Target, a RiboL-PSP-HEPN domain-containing protein from Pseudomonas: MLFEGVRALSRERLAEVQQLLNHIVSLEPEDVTTPHPPEVKILRGFFYVHLYAALEKSINEAVQLTLRLIASQNTPAKDYKLSFGSVVARGRLQAFKGCSYKVYNDNASSIFSSLESNEITNIDEFQFSDVLMNVWTNSILEVFNSFGIASFVVEPRVRTTIDELVENRNKVAHGRESALTVGERHRSRILRDKFSIVTNLIDSVIAHLEIFYNTRAFLKVN

Starting design, a 63-residue minibinder: SRKDEARKRFQRAMRKLVKDYLKAEKKLRKKGNKKDLSKLFRYAVRETSRILKEYRREMKEAQ

Predicted starting complex, target first:
Amino acid sequence: MLFEGVRALSRERLAEVQQLLNHIVSLEPEDVTTPHPPEVKILRGFFYVHLYAALEKSINEAVQLTLRLIASQNTPAKDYKLSFGSVVARGRLQAFKGCSYKVYNDNASSIFSSLESNEITNIDEFQFSDVLMNVWTNSILEVFNSFGIASFVVEPRVRTTIDELVENRNKVAHGRESALTVGERHRSRILRDKFSIVTNLIDSVIAHLEIFYNTRAFLKVN
Amino acid sequence: SRKDEARKRFQRAMRKLVKDYLKAEKKLRKKGNKKDLSKLFRYAVRETSRILKEYRREMKEAQ
């Protein structure tokens, strides 16, 4: 129920990408020896970008929703599992990263005492926006590790697909390669596989975060 | 039919966008203007999304 809004937005974005793919399929020559028009190559380049946008927005929204829901429980810091502690102590960890040697020991001690506090912790729902600015496989894994979710794994084929998608989108976005160049690499058969992998990854991320929230896996038992 | 008209509008809009993009991108690459290439890219992404959303709306209304 609580995660259905994020699912619906994800499905709408993916439906748009599917329509773009259907359009590309309708324009691709059936004869493998026929040269591809530049227009088709550009559309395949656009497909990568739109597929990445669906991935990026869906993952960010799922993480933000999860943190917003957790924050709304108004939980004392001491009641969170230590495996979720880096999320709880984010502000103090950021201060610690930039501190001088003069205050190092005091700031370090403060992190641990804050995790034992009876005070309600303010969890920033946007704290992973920098990590998820580019949705690399390792960026997703970093979020799950910070949450203490050990069960989430990414198969090598999925990792390859996701990281290539991010790299190609970045090359086009920064002007290092054209959409036409990126679109030359794979025909629609391969693009269908990438679409399926991204769809399944998004679904898996949302499902793991939903279970994590619904089971209150971020809280100490008792 | 209304579905056929929506499909034709979508196809024309996408063809025009891609041709305009191809011409503009070629010109900007010859100049080496990365800033304007990024602007063109963002425009093409927004327009692709707008055209897809409009087509999806028209197809739903034709049901």

The site combined a hydrophobic helical surface (target I42, L43, F46 and V49), a more polar flank (target E16, Q19 and H23) and a loop from target G175 to S178. The binder lay across it with two helices, the first presenting V18, Y21 and L22, the second F41, A44 and L52. All structures and binding effects described here were computed, not measured. Each step made substitutions in the incumbent, meaning the best binder up to that point.

Step 1 changed Y to L at position 21 and S to V at position 38, and the modelled complex appeared far less stable than the incumbent's. Binder Y21 had spanned target I42, F46 and A179, whereas leucine reached only F46. Valine touched target H174 but had no hydroxyl to keep serine's hydrogen bond to the target A173 backbone.

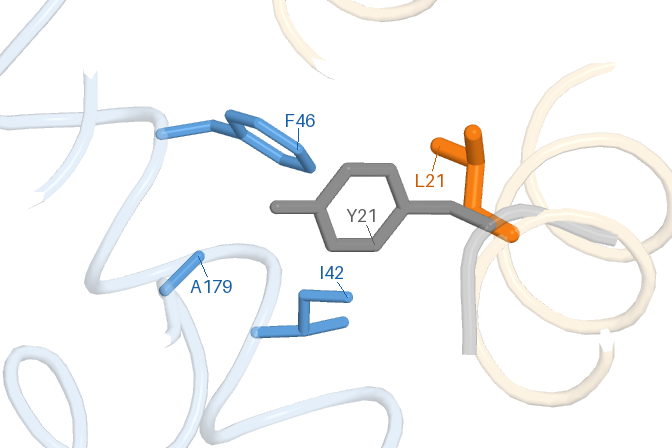
Y to L at position 21, with the old side chain gray, the new one orange, and target I42, F46 and A179 blue. Throughout, dashed lines are the polar contacts of just the one model drawn; the text follows the consensus of the predictions, so the two can differ.

Step 2, Y to L at position 21 with V to H at position 45, was a large setback for predicted binding. Leucine again kept only target F46. Histidine settled against target V49 and H50, which valine had merely grazed, but that evidently could not offset the losses.

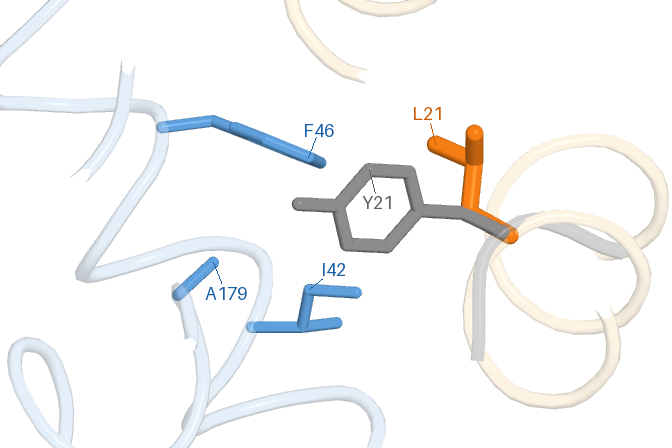
Y to L at position 21, beside target I42, F46 and A179.

In step 3, K to N at position 34, L to F at position 52 and R to K at position 56 made a far poorer predicted binder, with no reliable placement on the target. Binder L52 had fitted against target E16, Q19 and L20, and binder R56 had paired with target E12. A bulkier ring or shorter cation may have disturbed that flank.

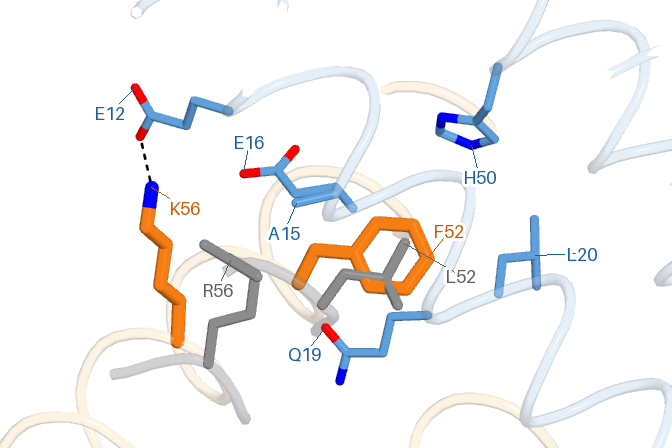
L to F at position 52 and R to K at position 56, near target E12, E16, Q19 and L20.

The step 4 variant, with V to M at position 45 and K to R at position 60, outperformed the incumbent in predicted binding. Methionine's long, flexible side chain reached target F46, V49 and H50, plausibly filling space that valine left open. Arginine formed a salt bridge with target E12, where lysine had made no lasting contact. Either could explain the gain, and both were carried forward.

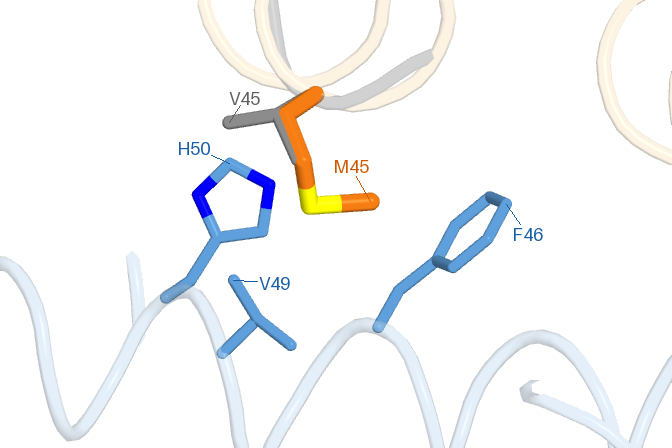
V to M at position 45, beside target F46, V49 and H50.

Step 5, Y to I at position 21 and L to Y at position 52, was predicted to reduce affinity sharply. Isoleucine only brushed target I42. The new tyrosine lay against target L20, H23 and F46 and hydrogen-bonded to the L20 backbone, but the pose shifted, and binder M14, V18 and L22 each lost packing.

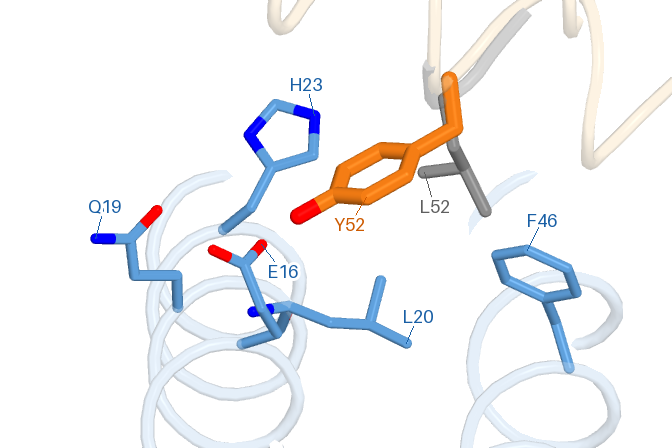
L to Y at position 52 near target L20, H23 and F46, with the old binder laid onto the new pose.

For step 6, F to S at position 10 and Y to L at position 21, the computed verdict was strongly unfavorable. The aromatic rings that had met target H23 and the surface around target F46 were both gone, perhaps leaving the first helix too little grip, and no dependable pose emerged.

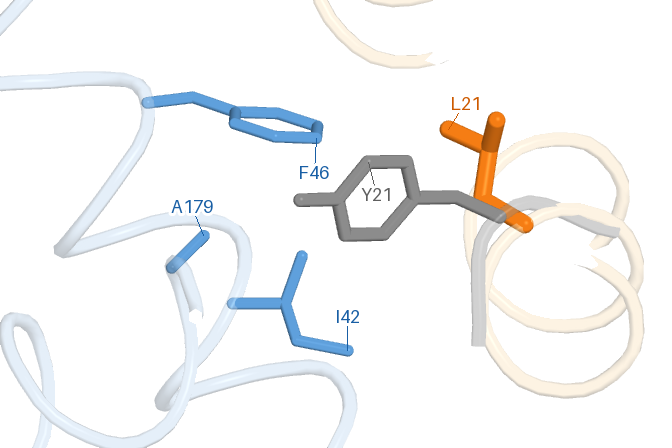
Y to L at position 21, with target I42, F46 and A179.

With V to M at position 18 and R to T at position 56, the modelled step 7 complex appeared much less stable, and its geometry was uncertain. Binder V18 had nestled among target E39, I42 and L43, where methionine may have been too long. Threonine could not replace arginine's charge opposite target E12.

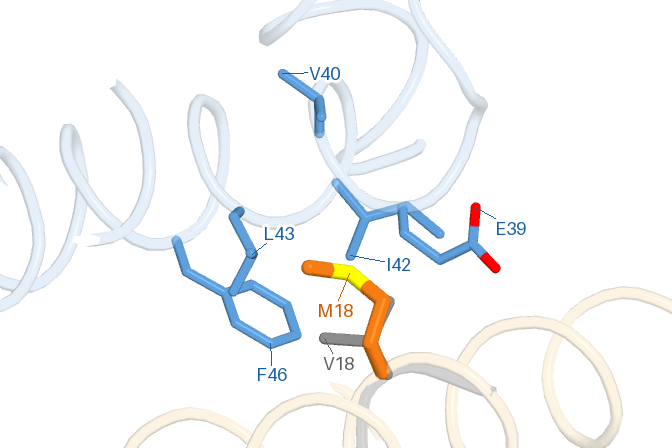
V to M at position 18 near target E39, I42 and L43, with the variant laid onto the earlier pose.

Step 8, L to K at position 22 and T to E at position 48, was a neutral change for predicted binding. Lysine kept the contact with target I42, reached target P38 and formed a salt bridge with target E39, while glutamate hydrogen-bonded to target H50. However, binder A44 lost target F46 and binder M45 lost target H50, so the effects may have cancelled. The incumbent stayed.

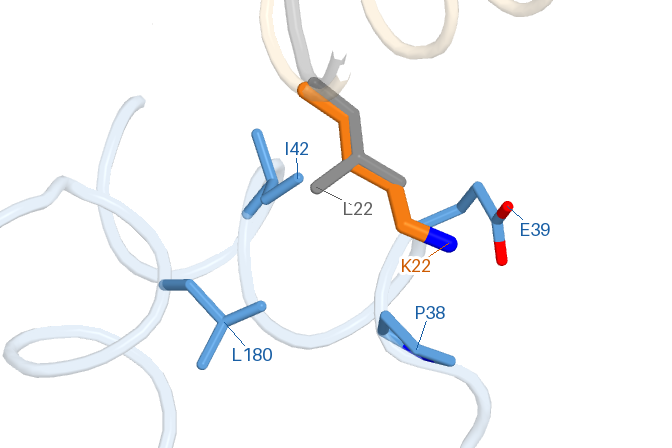
L to K at position 22, beside target P38, E39 and I42.

In step 9, K to Q at position 34 and F to M at position 41 gave a poorer predicted binder. Binder F41 had rested on target V49, V172 and A173. The variant docked differently, with methionine at target R13 and H50 and glutamine at target E61, so the loss could not be read as a simple local effect.

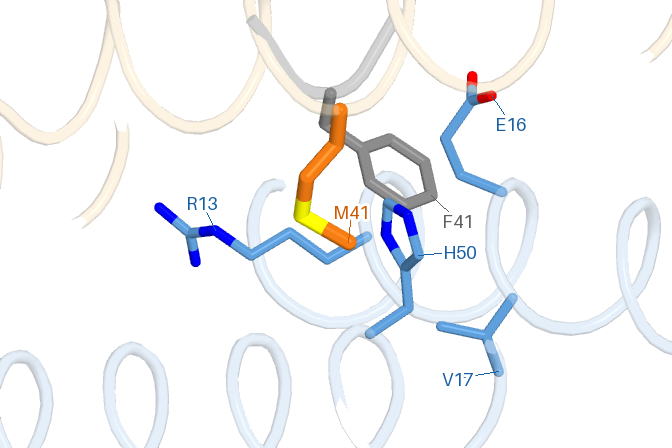
F to M at position 41 near target R13 and H50, with the old binder laid onto the new pose.

The step 10 variant, carrying F to I at position 10 and L to F at position 22, underperformed the incumbent in computed binding. It too adopted another pose, with binder position 10 moving from target H23 to E39, and position 22 from target I42 to V49, V172 and A173. The new ring thus took the patch that binder F41 had occupied.

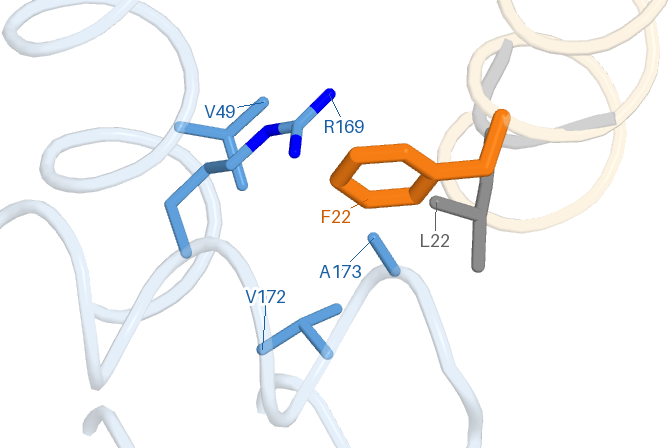
L to F at position 22 near target V49, V172 and A173, with the old binder laid onto the new pose.

Step 11 combined R to M at position 29, L to E at position 37 and A to G at position 44. Predicted affinity fell steeply, and the binder could not be placed with confidence. Methionine could not reproduce arginine's hydrogen bonds to the backbone of target G175 and E177. Glycine removed a methyl group from against target F46 and may also have loosened the helix.

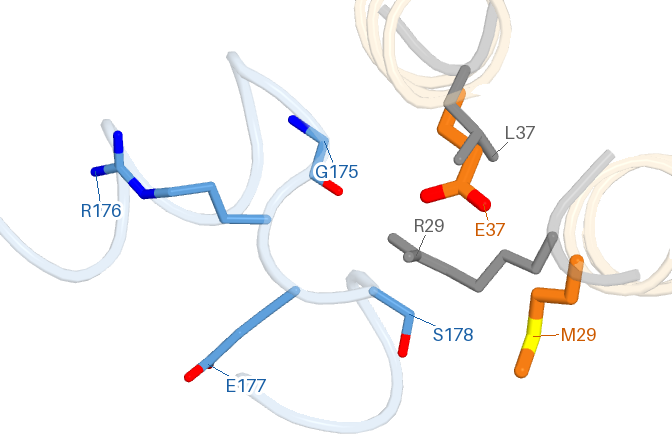
R to M at position 29 and L to E at position 37, beside target G175 to S178.

For step 12, E to K at position 25 and F to L at position 41, the computed call was neutral, and neither was kept. Leucine held target V49, V172 and A173 and added F46, suggesting that this patch did not require a ring. Lysine paired with target E177 and hydrogen-bonded to the target G175 backbone, while binder Y21 lost target A179 and binder R56 lost target E12.

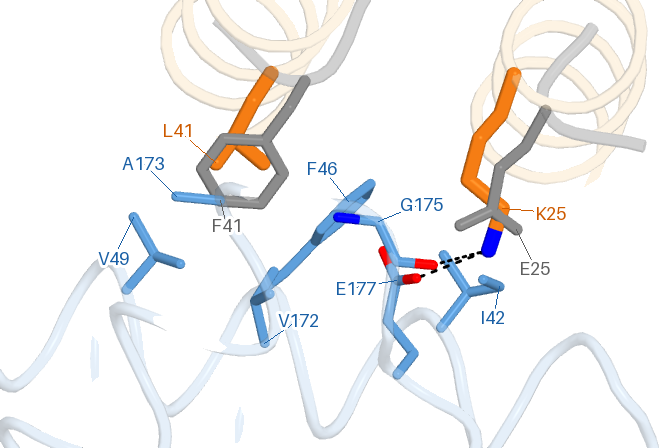
F to L at position 41 and E to K at position 25, near target F46, V49, V172, A173, G175 and E177.

Carrying M to I at position 45 and R to K at position 56, the modelled step 13 complex appeared less stable. Isoleucine touched the same target residues as methionine, whereas lysine gave up the salt bridge to target E12 and the packing against target A15 and E16. That pointed toward position 56, although branched isoleucine might also have suited the helix less well.

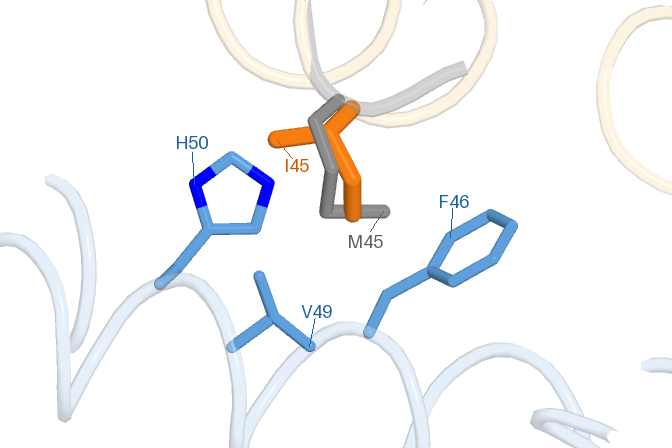
M to I at position 45, beside target F46, V49 and H50.

Step 14 introduced L to M at position 22, A to L at position 44 and S to N at position 49, a setback for predicted binding. In a different pose, methionine met target R169 and A173, leucine met target H50, and asparagine found no steady partner. Possibly the space that alanine had filled against target F46 was too tight for leucine.

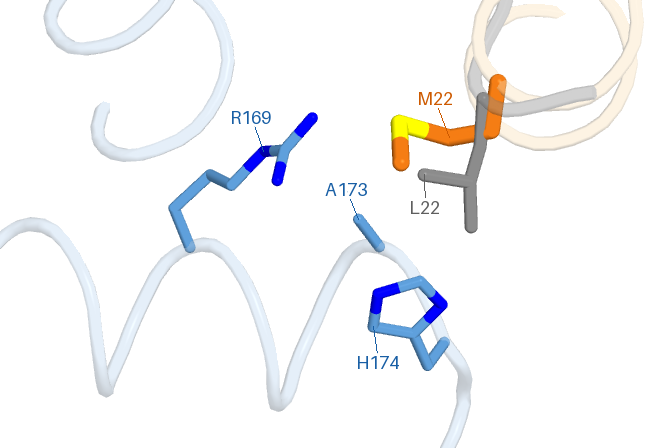
L to M at position 22 near target R169, A173 and H174, with the old binder laid onto the new pose.

In step 15, F to S at position 10, M to F at position 45 and S to H at position 49 made a weaker predicted binder. Serine hydrogen-bonded to target H23, and histidine to target E16, while the new phenylalanine traded target F46 for target A53. Polar bonds must compete with water, and these may not have repaid the lost packing.

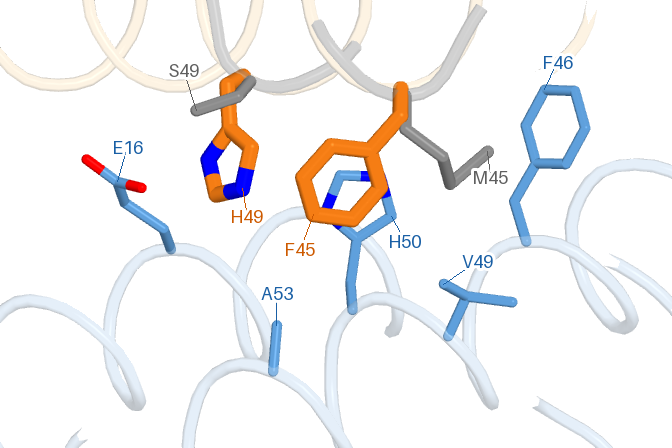
M to F at position 45 and S to H at position 49, near target E16, F46, V49, H50 and A53.

The step 16 variant, with R to W at position 29 and S to K at position 38, roughly matched the incumbent in predicted binding and was not adopted. Both positions gave up hydrogen bonds to the target backbone. Tryptophan lay along target G175, R176 and E177, and lysine against target H174, so packing may have compensated, as may a new bond from binder E25 to the target A179 backbone.

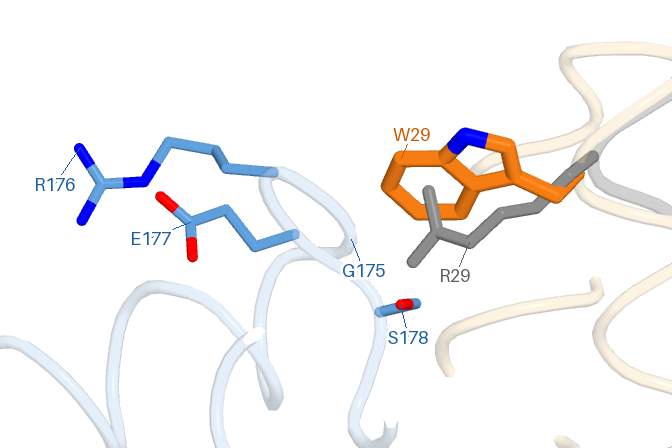
R to W at position 29, beside target G175 to S178.

Step 17, Y to M at position 21, K to E at position 34 and K to G at position 53, was predicted to reduce affinity greatly. Methionine only skimmed target F46, failing to cover tyrosine's footprint. Glycine lost both packing and a salt bridge with target E16, while binder position 34 remained peripheral.

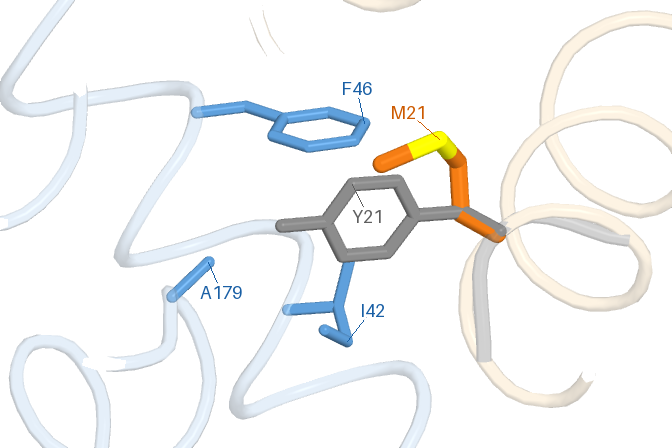
Y to M at position 21, beside target I42, F46 and A179.

For step 18, E to D at position 25, Y to L at position 55 and M to Q at position 59, the computed verdict was favorable, and all were kept. The shorter aspartate settled against target S178. Leucine largely withdrew from target Q19, which now hydrogen-bonded to binder Q59. Binder L17 also gained target F46, and binder Y21 bonded to the target A179 backbone. No single substitution could be credited.

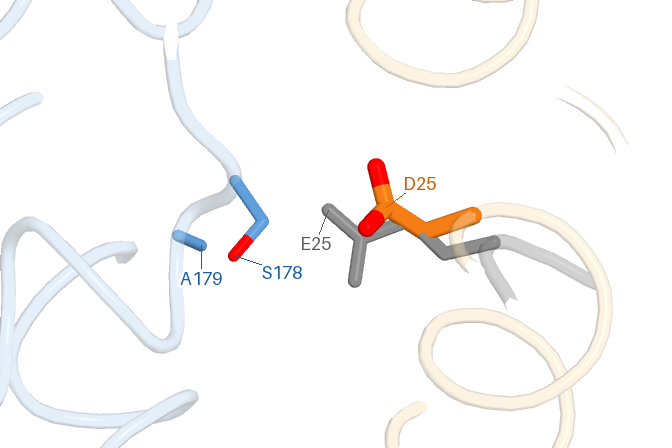
E to D at position 25, beside target S178 and A179.

The best design joined the substitutions of steps 4 and 18, had a confidently modelled interface, and was predicted to bind far better than the start: SRKDEARKRFQRAMRKLVKDYLKADKKLRKKGNKKDLSKLFRYAMRETSRILKELRREQREAQ

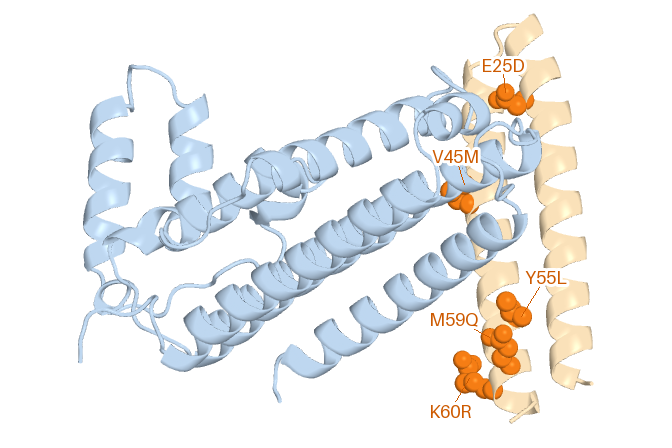
The final complex, with the target pale blue, the binder pale orange and the side chains that differ from the start as orange spheres.

Overall, the predictions favored hydrophobic coverage around target F46. The strongest case was for binder Y21, whose ring spanned target I42, F46 and A179 and whose hydroxyl could bond to the backbone. Every variant with leucine, isoleucine or methionine there fared far worse, though each carried other substitutions. Around it, the favored binder had compact V18, aliphatic L22, small A44 and flexible M45, plus a hydrophobe at position 41, where leucine also appeared tolerable.

On the flank, the predictions favored binder F10 against target H23, binder L52 against target L20, binder K53 and R56 near acidic target E16, and binder Q59 bonding to target Q19. Salt bridges to target E12 looked less essential, being absent from the final interface. The target loop accepted either hydrogen-bonding arginine or broad tryptophan at binder position 29. The changes to avoid, as far as combined substitutions could show, were removing the aromatics at binder positions 10 and 21, adding bulk at 18, 44 or 52, and putting glycine in the contacting helix.